The binder covered one face of a DUF6894 domain-containing protein from Lichenibacterium minor. This surface consisted of a helix rich in aliphatic side chains, together with the strand and loop residues beside it. The binder was a nanobody (VHH), numbered here sequentially along its chain.

Target sequence: MPRYFFDTCDGERQVRDETGIDLAGPQDIPREAAILLQGLGLAEMLKGRSRIFIVRVRRDDGAFVYRGTAKLDIE

Starting nanobody: QVQLQESGGGLVEAGGSLRLSCLGSGLTTRFDTVGWFRQAPGKEREFVASIILRFGRTNYADSVKGRFTISRDNAKNTVYLQMSSLKPEDTAVYYCAGFSASLGLVWGQGTQVTVSS

Backbone model:
């Protein structure tokens, strides 16, 4: 199975994913990115804090193959 | 119906350490994210730490960074909170919570942690 790496940024913190996850194909990437972005927002949501989260997904050969953005906007 | 059970709370001296456990059937398979929260008497419940189970990604409240570590053991369906360098201000009831789109936010019953000076 190909391995994909999910790098993230929230404007203050950048995290390079050194572990990665194995996916059957690129069609699974959006769902996994959504799970990741949701979890990153949980603590900020419960604090009432607004943030923008960006995920960039790399294939194991280093190519970037997906970019997602989530905005947590606490009125 | 999913139920979460915290354990490992108790009385500990300032500067000491304690490990909390959160156990639930399907904890590591039915939730996307597991977190620890705490509530001191007369205060609002506050976020302590979380782990995104699929990725092992962790997040911490500023007040506990460098002192607390959240981790998981998938084989045991358990999430841990290792607490060290404890302060009297850490005294609270500690709650485990799990989150997924299908289950929403599911809370445990809480375990008391008391840090004496």
């Amino acid at each position: 199975m190909p391995r994909y790496f999910f790098d993230t940024c929230d404007g203050e913190r950048q995290v390079r994913d050194e572990t990665g996850i194995d996916l059957a194909g690129p069609q699974d990437i959006p769902r996994e990115a959504a799970i990741l972005l949701q979890g990153l927002g949980l603590a900020e949501m419960l604090k009432g804090r607004s943030r923008i989260f960006i995920v960039r997904v790399r294939r194991d050969d280093g190519a970037f193959v997906y970019r997602g953005t989530a905005k947590l906007d606490i009125e | 119906q999913v139920q979460l059970q915290e354990s490992g709370g108790g009385l500990v001296e300032a500067g000491g350490s304690l490990r909390l456990s959160c156990l639930g059937s399907g904890l590591t398979t039915r939730f996307d994210t597991v977190g620890w929260f705490r509530q001191a008497p007369g205060k609002e419940r506050e976020f302590v730490a979380s782990i995104i189970l699929r990725f092992g990604r962790t997040n911490y409240a500023d007040s506990v960074k460098g002192r607390f570590t959240i981790s998981r053991d998938n084989a045991k369906n358990t999430v841990y909170l290792q607490m060290s360098s404890l302060k009297p201000e850490d005294t609270a009831v500690y709650y485990c919570a799990g989150f997924s789109a299908s289950l929403g936010l599911v809370w445990g019953q809480g375990t008391q942690v008391t840090v004496s000076s």

Initially, CDR2 residues I52, R54, F55 and R57 lay against the target's helix and its flanking strand and loops. Nanobody residues D32, F37, F47 and F99 made further contacts along the helix and just beyond it. All structures and effects described here came from computation, and none was measured experimentally.

## Step 1: Position 101

A101G was predicted to leave the stability of the complex essentially unchanged. Neither alanine nor glycine at this CDR3 position touched the target consistently, and the starting design was retained.

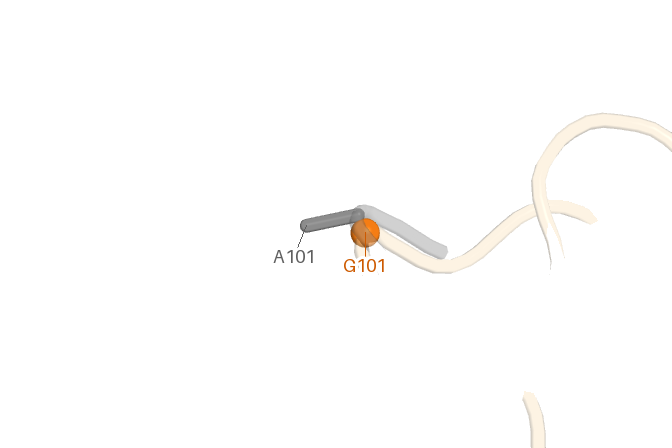
A101G, with no target residue near enough to draw; close-ups show old side chains in gray, new ones in orange and target residues in blue. Throughout, dashed lines are the polar contacts of just the one model drawn; a bond that most other predictions lack is treated as absent in the text.

## Step 2: Positions 54 and 58

R54Y/T58E was predicted to destabilize the complex greatly and was rejected. In CDR2, R54 had formed a salt bridge with target E32, while T58 had only grazed target R13. The variant could not be placed reliably. Tyrosine cannot supply arginine's positive charge, a plausible cause, although the two mutations were not separated.

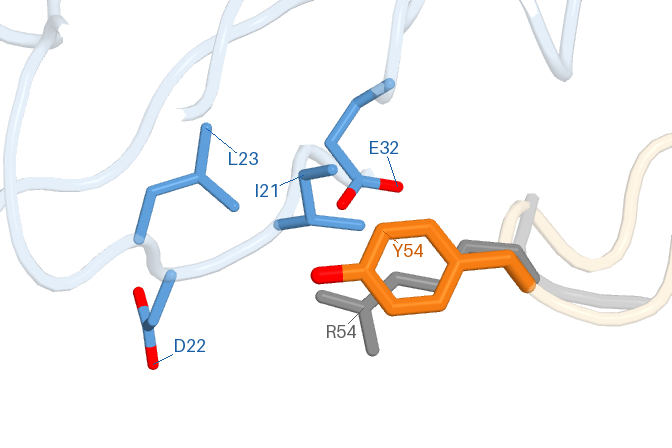
R54Y near target I21, D22, L23 and E32.

## Step 3: Position 59

N59I was predicted to stabilize the complex and became the best design so far. The CDR2 asparagine had scarcely reached target L40, whereas isoleucine rested against both L40 and A43. Nanobody T33 also gained contact with target G39. A branched hydrocarbon probably suited this nonpolar stretch of helix better than an amide.

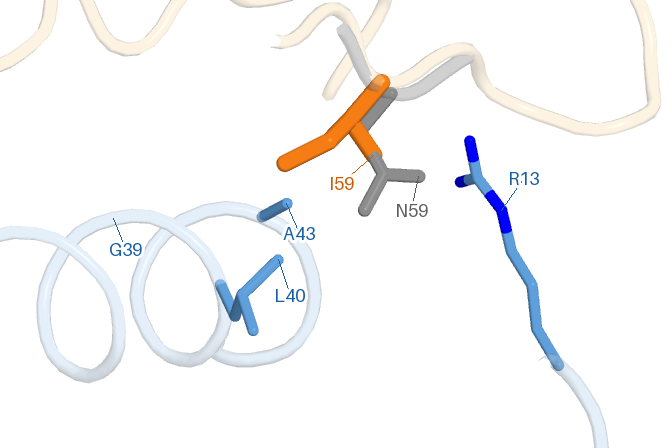
N59I with target R13, G39, L40 and A43.

## Step 4: Positions 50, 52, 54 and 99

For S50W/I52L/R54K/F99L, the prediction was severe destabilization, and the variant was discarded. Nanobody I52 had covered target L36, G39 and L40, R54 had paired with E32, F99 had leaned on Q38, and S50 had brushed A43. No dependable pose emerged, so the damage could not be assigned to any one mutation.

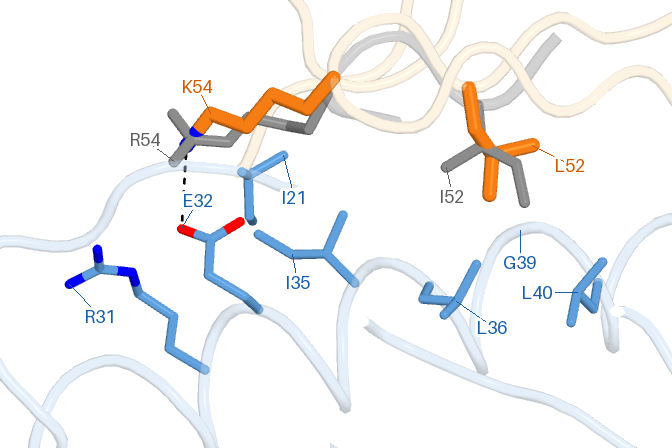
I52L and R54K near target I21, E32, I35, L36, G39 and L40.

## Step 5: Positions 28 and 100

T28V/S100T had no appreciable predicted effect on stability and was not kept. These CDR1 and CDR3 positions lacked persistent target contacts both before and after. Nanobody L105 newly met target L42, without evident benefit.

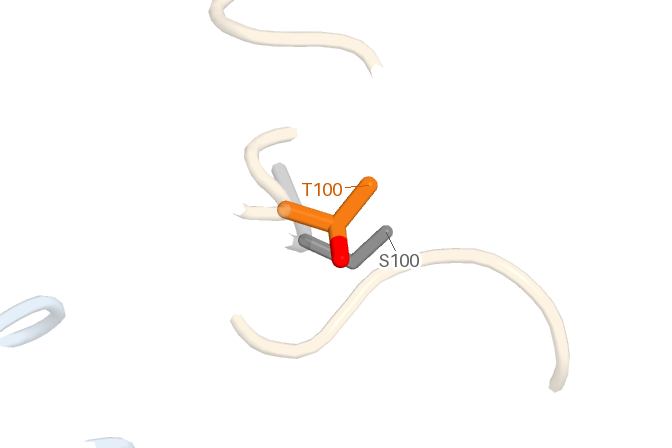
S100T, with no target residue within drawing range.

## Step 6: Positions 57, 59, 99 and 101

R57A/I59T/F99S/A101R was predicted to destabilize the complex sharply and was dropped. Nanobody R57 had hydrogen-bonded to target T8 and the F6 backbone while lying across V15 and L36, a role alanine cannot fill. The mutations also shrank I59 and F99, both on the target helix, and put a long, charged side chain near target Q38. The resulting pose was uncertain, and any of these changes could have contributed.

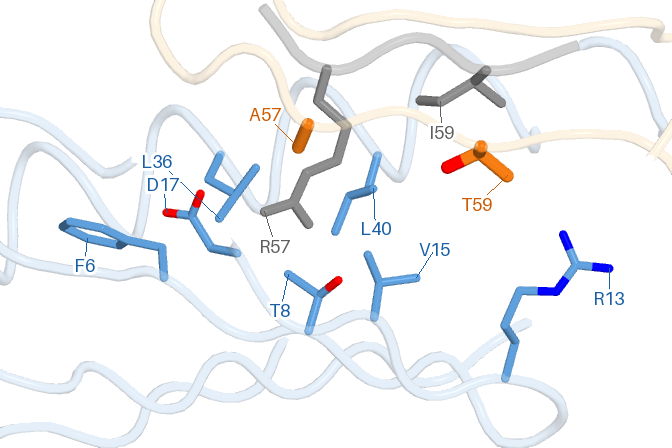
R57A and I59T with target F6, T8, R13, V15, L36 and L40.

## Step 7: Position 55

F55P alone was predicted to destabilize the complex profoundly, leaving no credible pose, so phenylalanine stayed. Its ring had reached from CDR2 to target F6, I21, E32 and L36, spanning strand, loop and helix. Proline probably left this largely hydrophobic site unfilled and may also have distorted the CDR2 backbone.

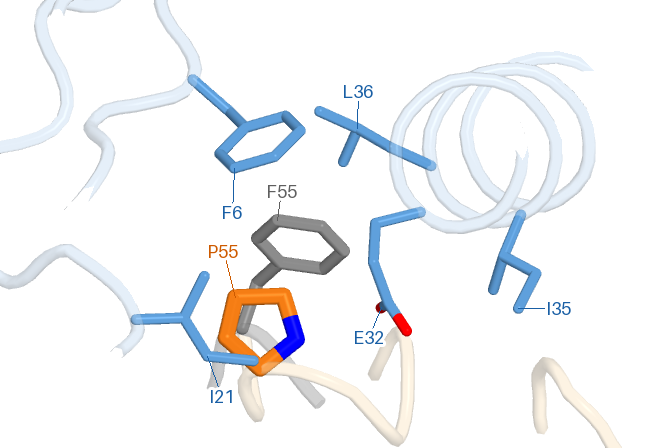
F55P among target F6, I21, E32, I35 and L36.

## Step 8: Positions 50 and 59

S50Y/I59S brought a large predicted destabilization and was set aside. Nanobody S59 merely grazed target R13, giving up isoleucine's packing against L40 and A43. Y50, despite its bulk, only skimmed target G39 and L40, much as serine had skimmed A43. The result was consistent with a need for nonpolar packing at position 59, though tyrosine may have done harm too.

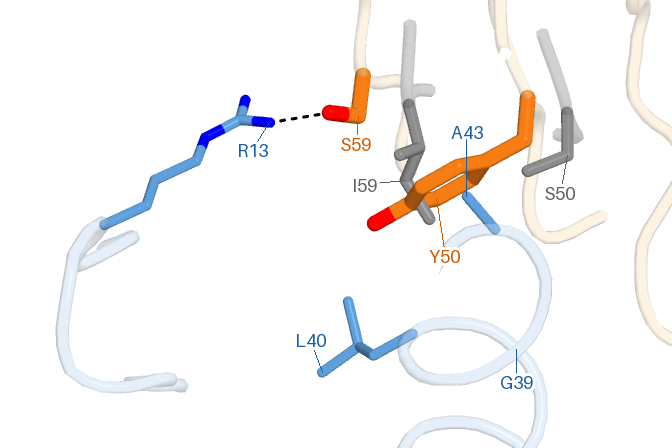
S50Y and I59S beside target R13, G39, L40 and A43.

## Step 9: Positions 54 and 57

With R54E/R57K, the complex was predicted to be heavily destabilized, and both arginines were retained. No reliable pose was found. Glutamate at nanobody position 54 would face the like charge of target E32. Lysine at 57 kept the positive charge but lacked the guanidinium group, which can donate hydrogen bonds in several directions, as to target F6 and T8.

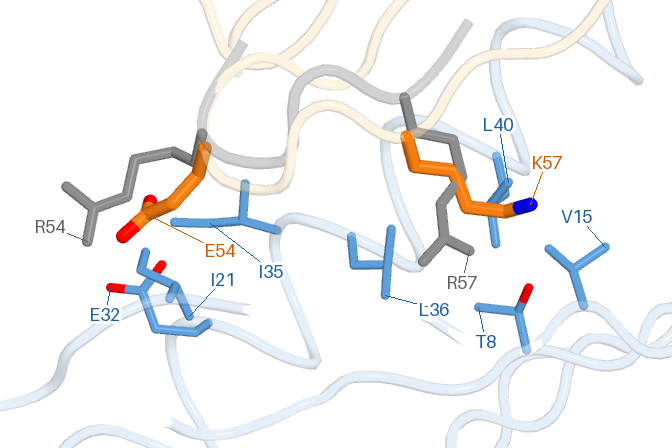
R54E and R57K near target T8, V15, I21, E32 and L36.

## Step 10: Positions 99 and 101

F99L/A101G was predicted to stabilize the complex and was carried forward alongside N59I. In CDR3, L99 kept the contact with target Q38 and added L42, while G101 lost alanine's marginal touch on Q38. Nanobody F37, L105 and W107 all gained packing against target M45. Because A101G had been neutral in the starting design, leucine was the likelier cause, perhaps by letting the helix settle closer to the framework.

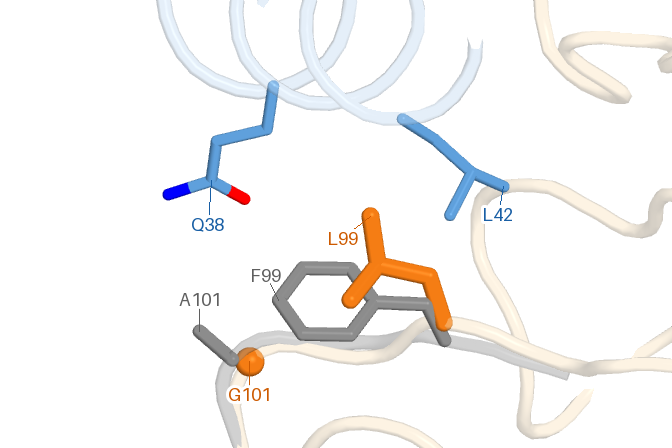
F99L and A101G with target Q38 and L42.

## Step 11: Position 28

T28A was predicted neither to stabilize nor to destabilize the complex noticeably, and the best design so far stood. The CDR1 residue made no lasting target contact in either form. Nanobody I59 lost its packing against target A43, at little apparent cost.

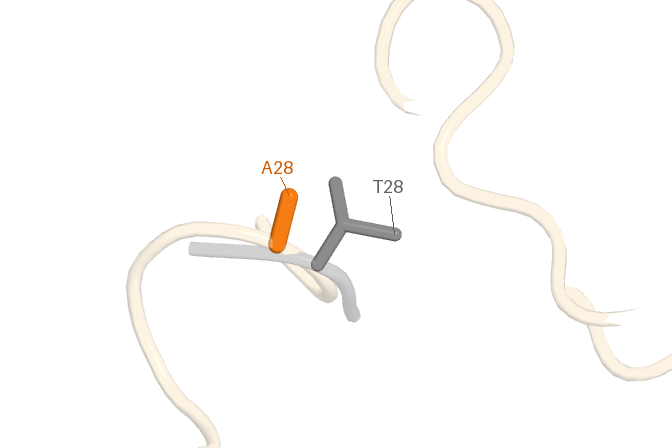
T28A, with no target residue close enough to show.

## Step 12: Position 57

R57G was predicted to destabilize the complex drastically and was not adopted. The variant had no trustworthy pose. Glycine removed the side chain that had hydrogen-bonded to the target strand and covered V15 and L36, and it may have loosened CDR2. This single mutation showed that position 57 mattered in its own right.

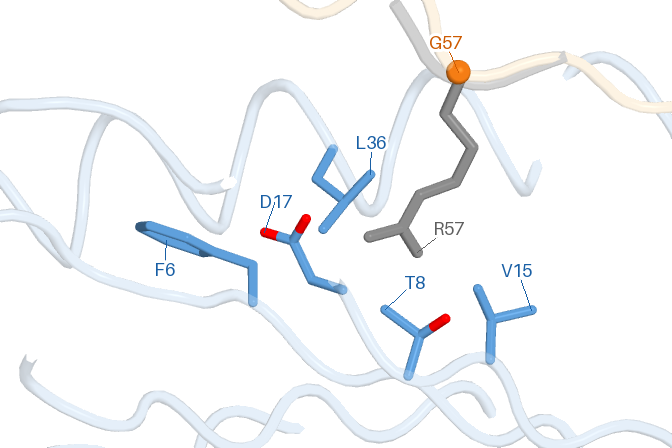
R57G laid onto the earlier design's pose, with target F6, T8, V15, D17 and L36.

## Step 13: Positions 28, 30, 34 and 53

T28A/R30G/V34M/L53I was predicted to stabilize the complex and became the best design so far. None of these CDR1 and CDR2 positions contacted the target steadily, before or after, and nanobody L99 even lost target L42. The contacts therefore did not explain the gain. An indirect effect on loop shape was possible, though T28A alone had been neutral.

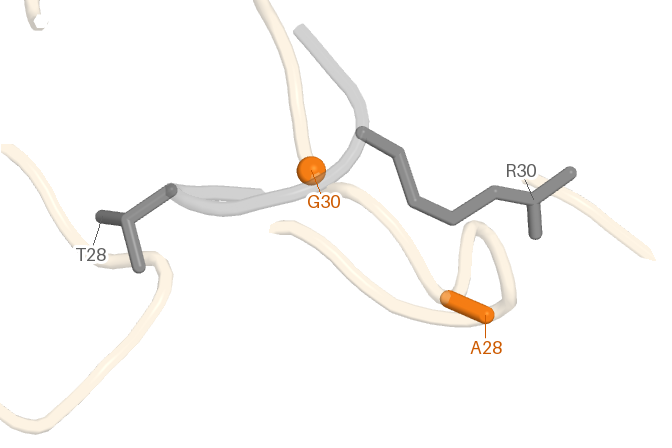
T28A and R30G, with the old binder laid onto the new pose and no target residue near enough to draw.

## Step 14: Positions 54 and 57

Strong destabilization was predicted for R54N/R57Y, which was rejected. Nanobody N54 hardly reached target I21 and E32, where arginine had packed and formed its salt bridge. Y57 only brushed target V15 and L40 and lacked the hydrogen bond to T8. A salt bridge between framework D62 and target R13 also disappeared. Neither neutral side chain reproduced arginine's interactions.

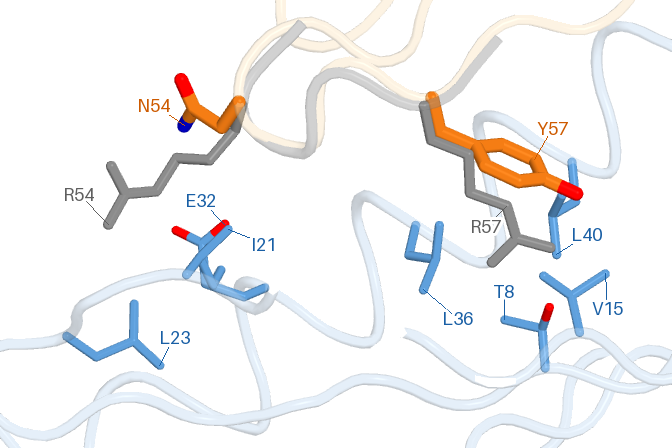
R54N and R57Y with target T8, V15, I21, E32, L36 and L40.

## Step 15: Positions 32 and 99

D32T/L99Y was predicted to destabilize the complex substantially and went no further. Nanobody T32 still touched target I35, and Y99 still touched Q38. The losses lay in the framework, where F37 and W107 left target M45 and D62 parted from R13. As with the earlier phenylalanine, an aromatic ring at 99 may have held the helix away, but D32T was not tested alone.

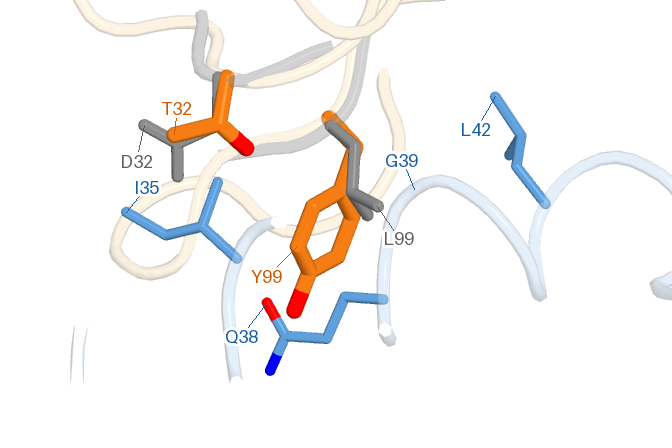
D32T and L99Y along target I35, Q38, G39 and L42.

## Step 16: Position 54

R54L was predicted to destabilize the complex markedly, so arginine remained. Leucine preserved the packing against target I21 and E32 but could not form the salt bridge, and nanobody D62 again lost target R13. Packing alone thus appeared insufficient here, pointing to the importance of arginine's charged tip.

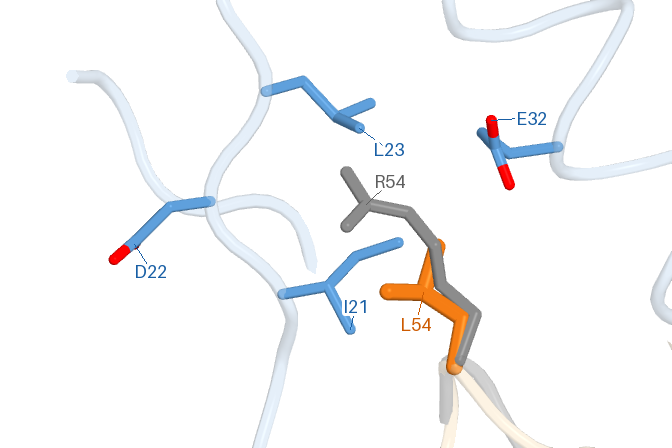
R54L facing target I21, D22, L23 and E32.

## Step 17: Positions 59 and 99

I59N/L99F, which restored both original residues, was predicted to destabilize the complex severely and was discarded. Nanobody N59 only grazed target R13 and A43 instead of packing against L40 and A43. F99 touched target Q38 and L42, but framework F37 lost L42 and M45, and framework R45 lost L46. This agreed with the earlier gains from the aliphatic replacements.

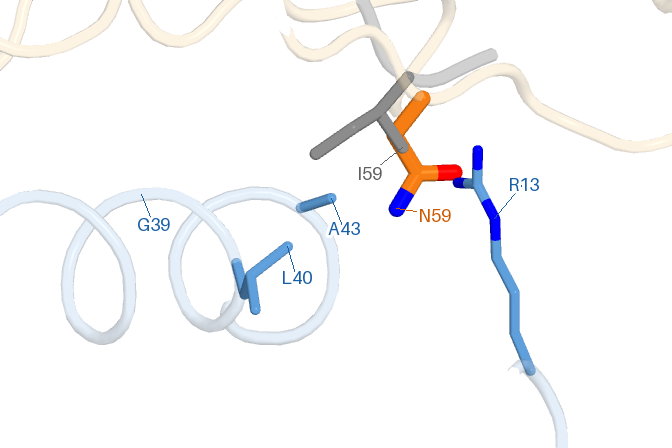
I59N near target R13, G39, L40 and A43.

## Step 18: Position 52

For I52K, the predicted destabilization was large, and the mutation was rejected. The CDR2 isoleucine had lain over target L36, G39 and L40, where the glycine leaves room for a close approach to the helix. Lysine gave no convincing pose, probably because this nonpolar patch offered no partner for its charge.

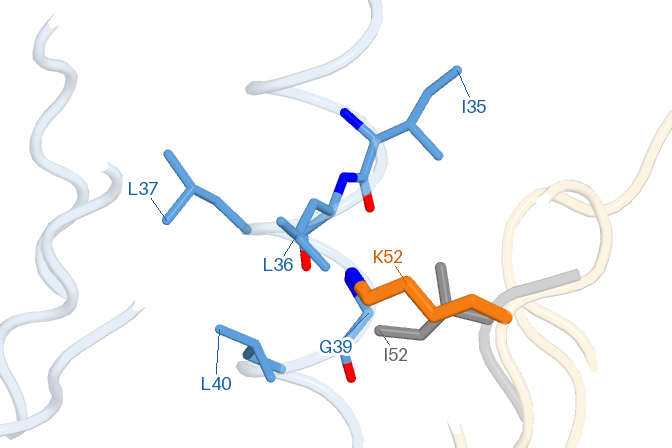
I52K laid onto the earlier design's pose, with target I35, L36, L37, G39 and L40.

## Step 19: Position 52

I52S was predicted to destabilize the complex greatly, and isoleucine was kept. Again the variant could not be positioned reliably. Serine was presumably too small and polar to cover target L36, G39 and L40. Together with the lysine result, this suggested a need for hydrophobic bulk.

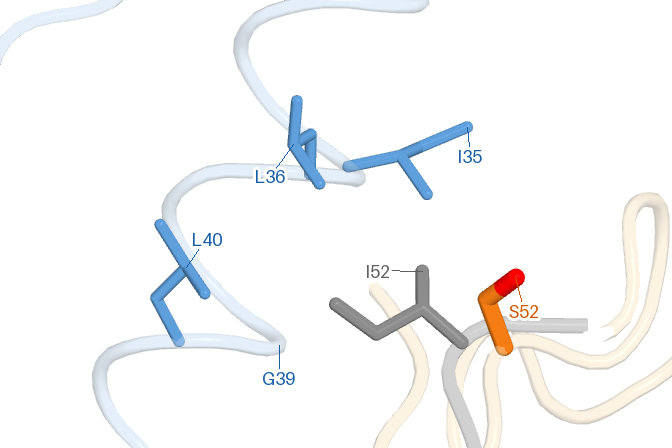
I52S laid onto the earlier design's pose, with target I35, L36, G39 and L40.

## What the predictions favored

The best design overall came from step 13 and carried T28A/R30G/V34M/L53I/N59I/F99L/A101G. Its modelled interface was well defined, and its complex was predicted to be far more stable than the starting one.

Final nanobody: QVQLQESGGGLVEAGGSLRLSCLGSGLATGFDTMGWFRQAPGKEREFVASIIIRFGRTIYADSVKGRFTISRDNAKNTVYLQMSSLKPEDTAVYYCAGLSGSLGLVWGQGTQVTVSS

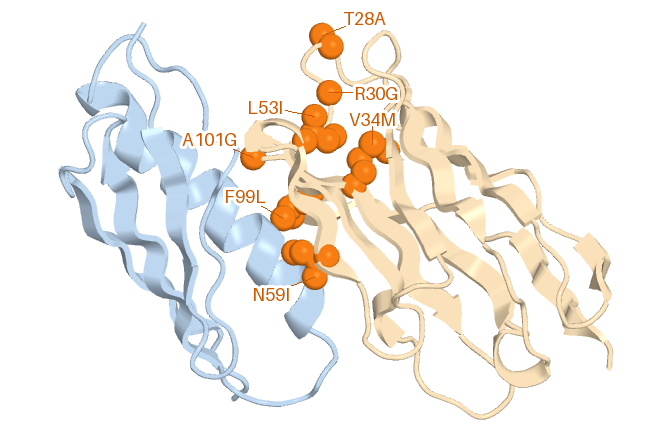
The final complex, with the target in pale blue, the binder in pale orange and side chains differing from the start as orange spheres.

The predictions favored a binder anchored through CDR2. Branched hydrophobic side chains at I52 and I59 covered the target helix from L36 to A43, and the ring of F55 filled the site between target F6, I21, E32 and L36. Arginine was preferred on either side of that ring, with R54 pairing with target E32 and R57 hydrogen-bonding to T8. In CDR3, leucine at 99 appeared preferable to an aromatic residue and accompanied the packing of nanobody F37, L105 and W107 around target M45. Framework D62 added a salt bridge to target R13.

The changes to avoid, by these predictions, were polar or charged residues at nanobody positions 52 and 59, proline at 55 and loss of either CDR2 arginine. Large aromatics at 50 appeared only in destabilized combinations, whereas positions 28, 100 and 101 tolerated small substitutions.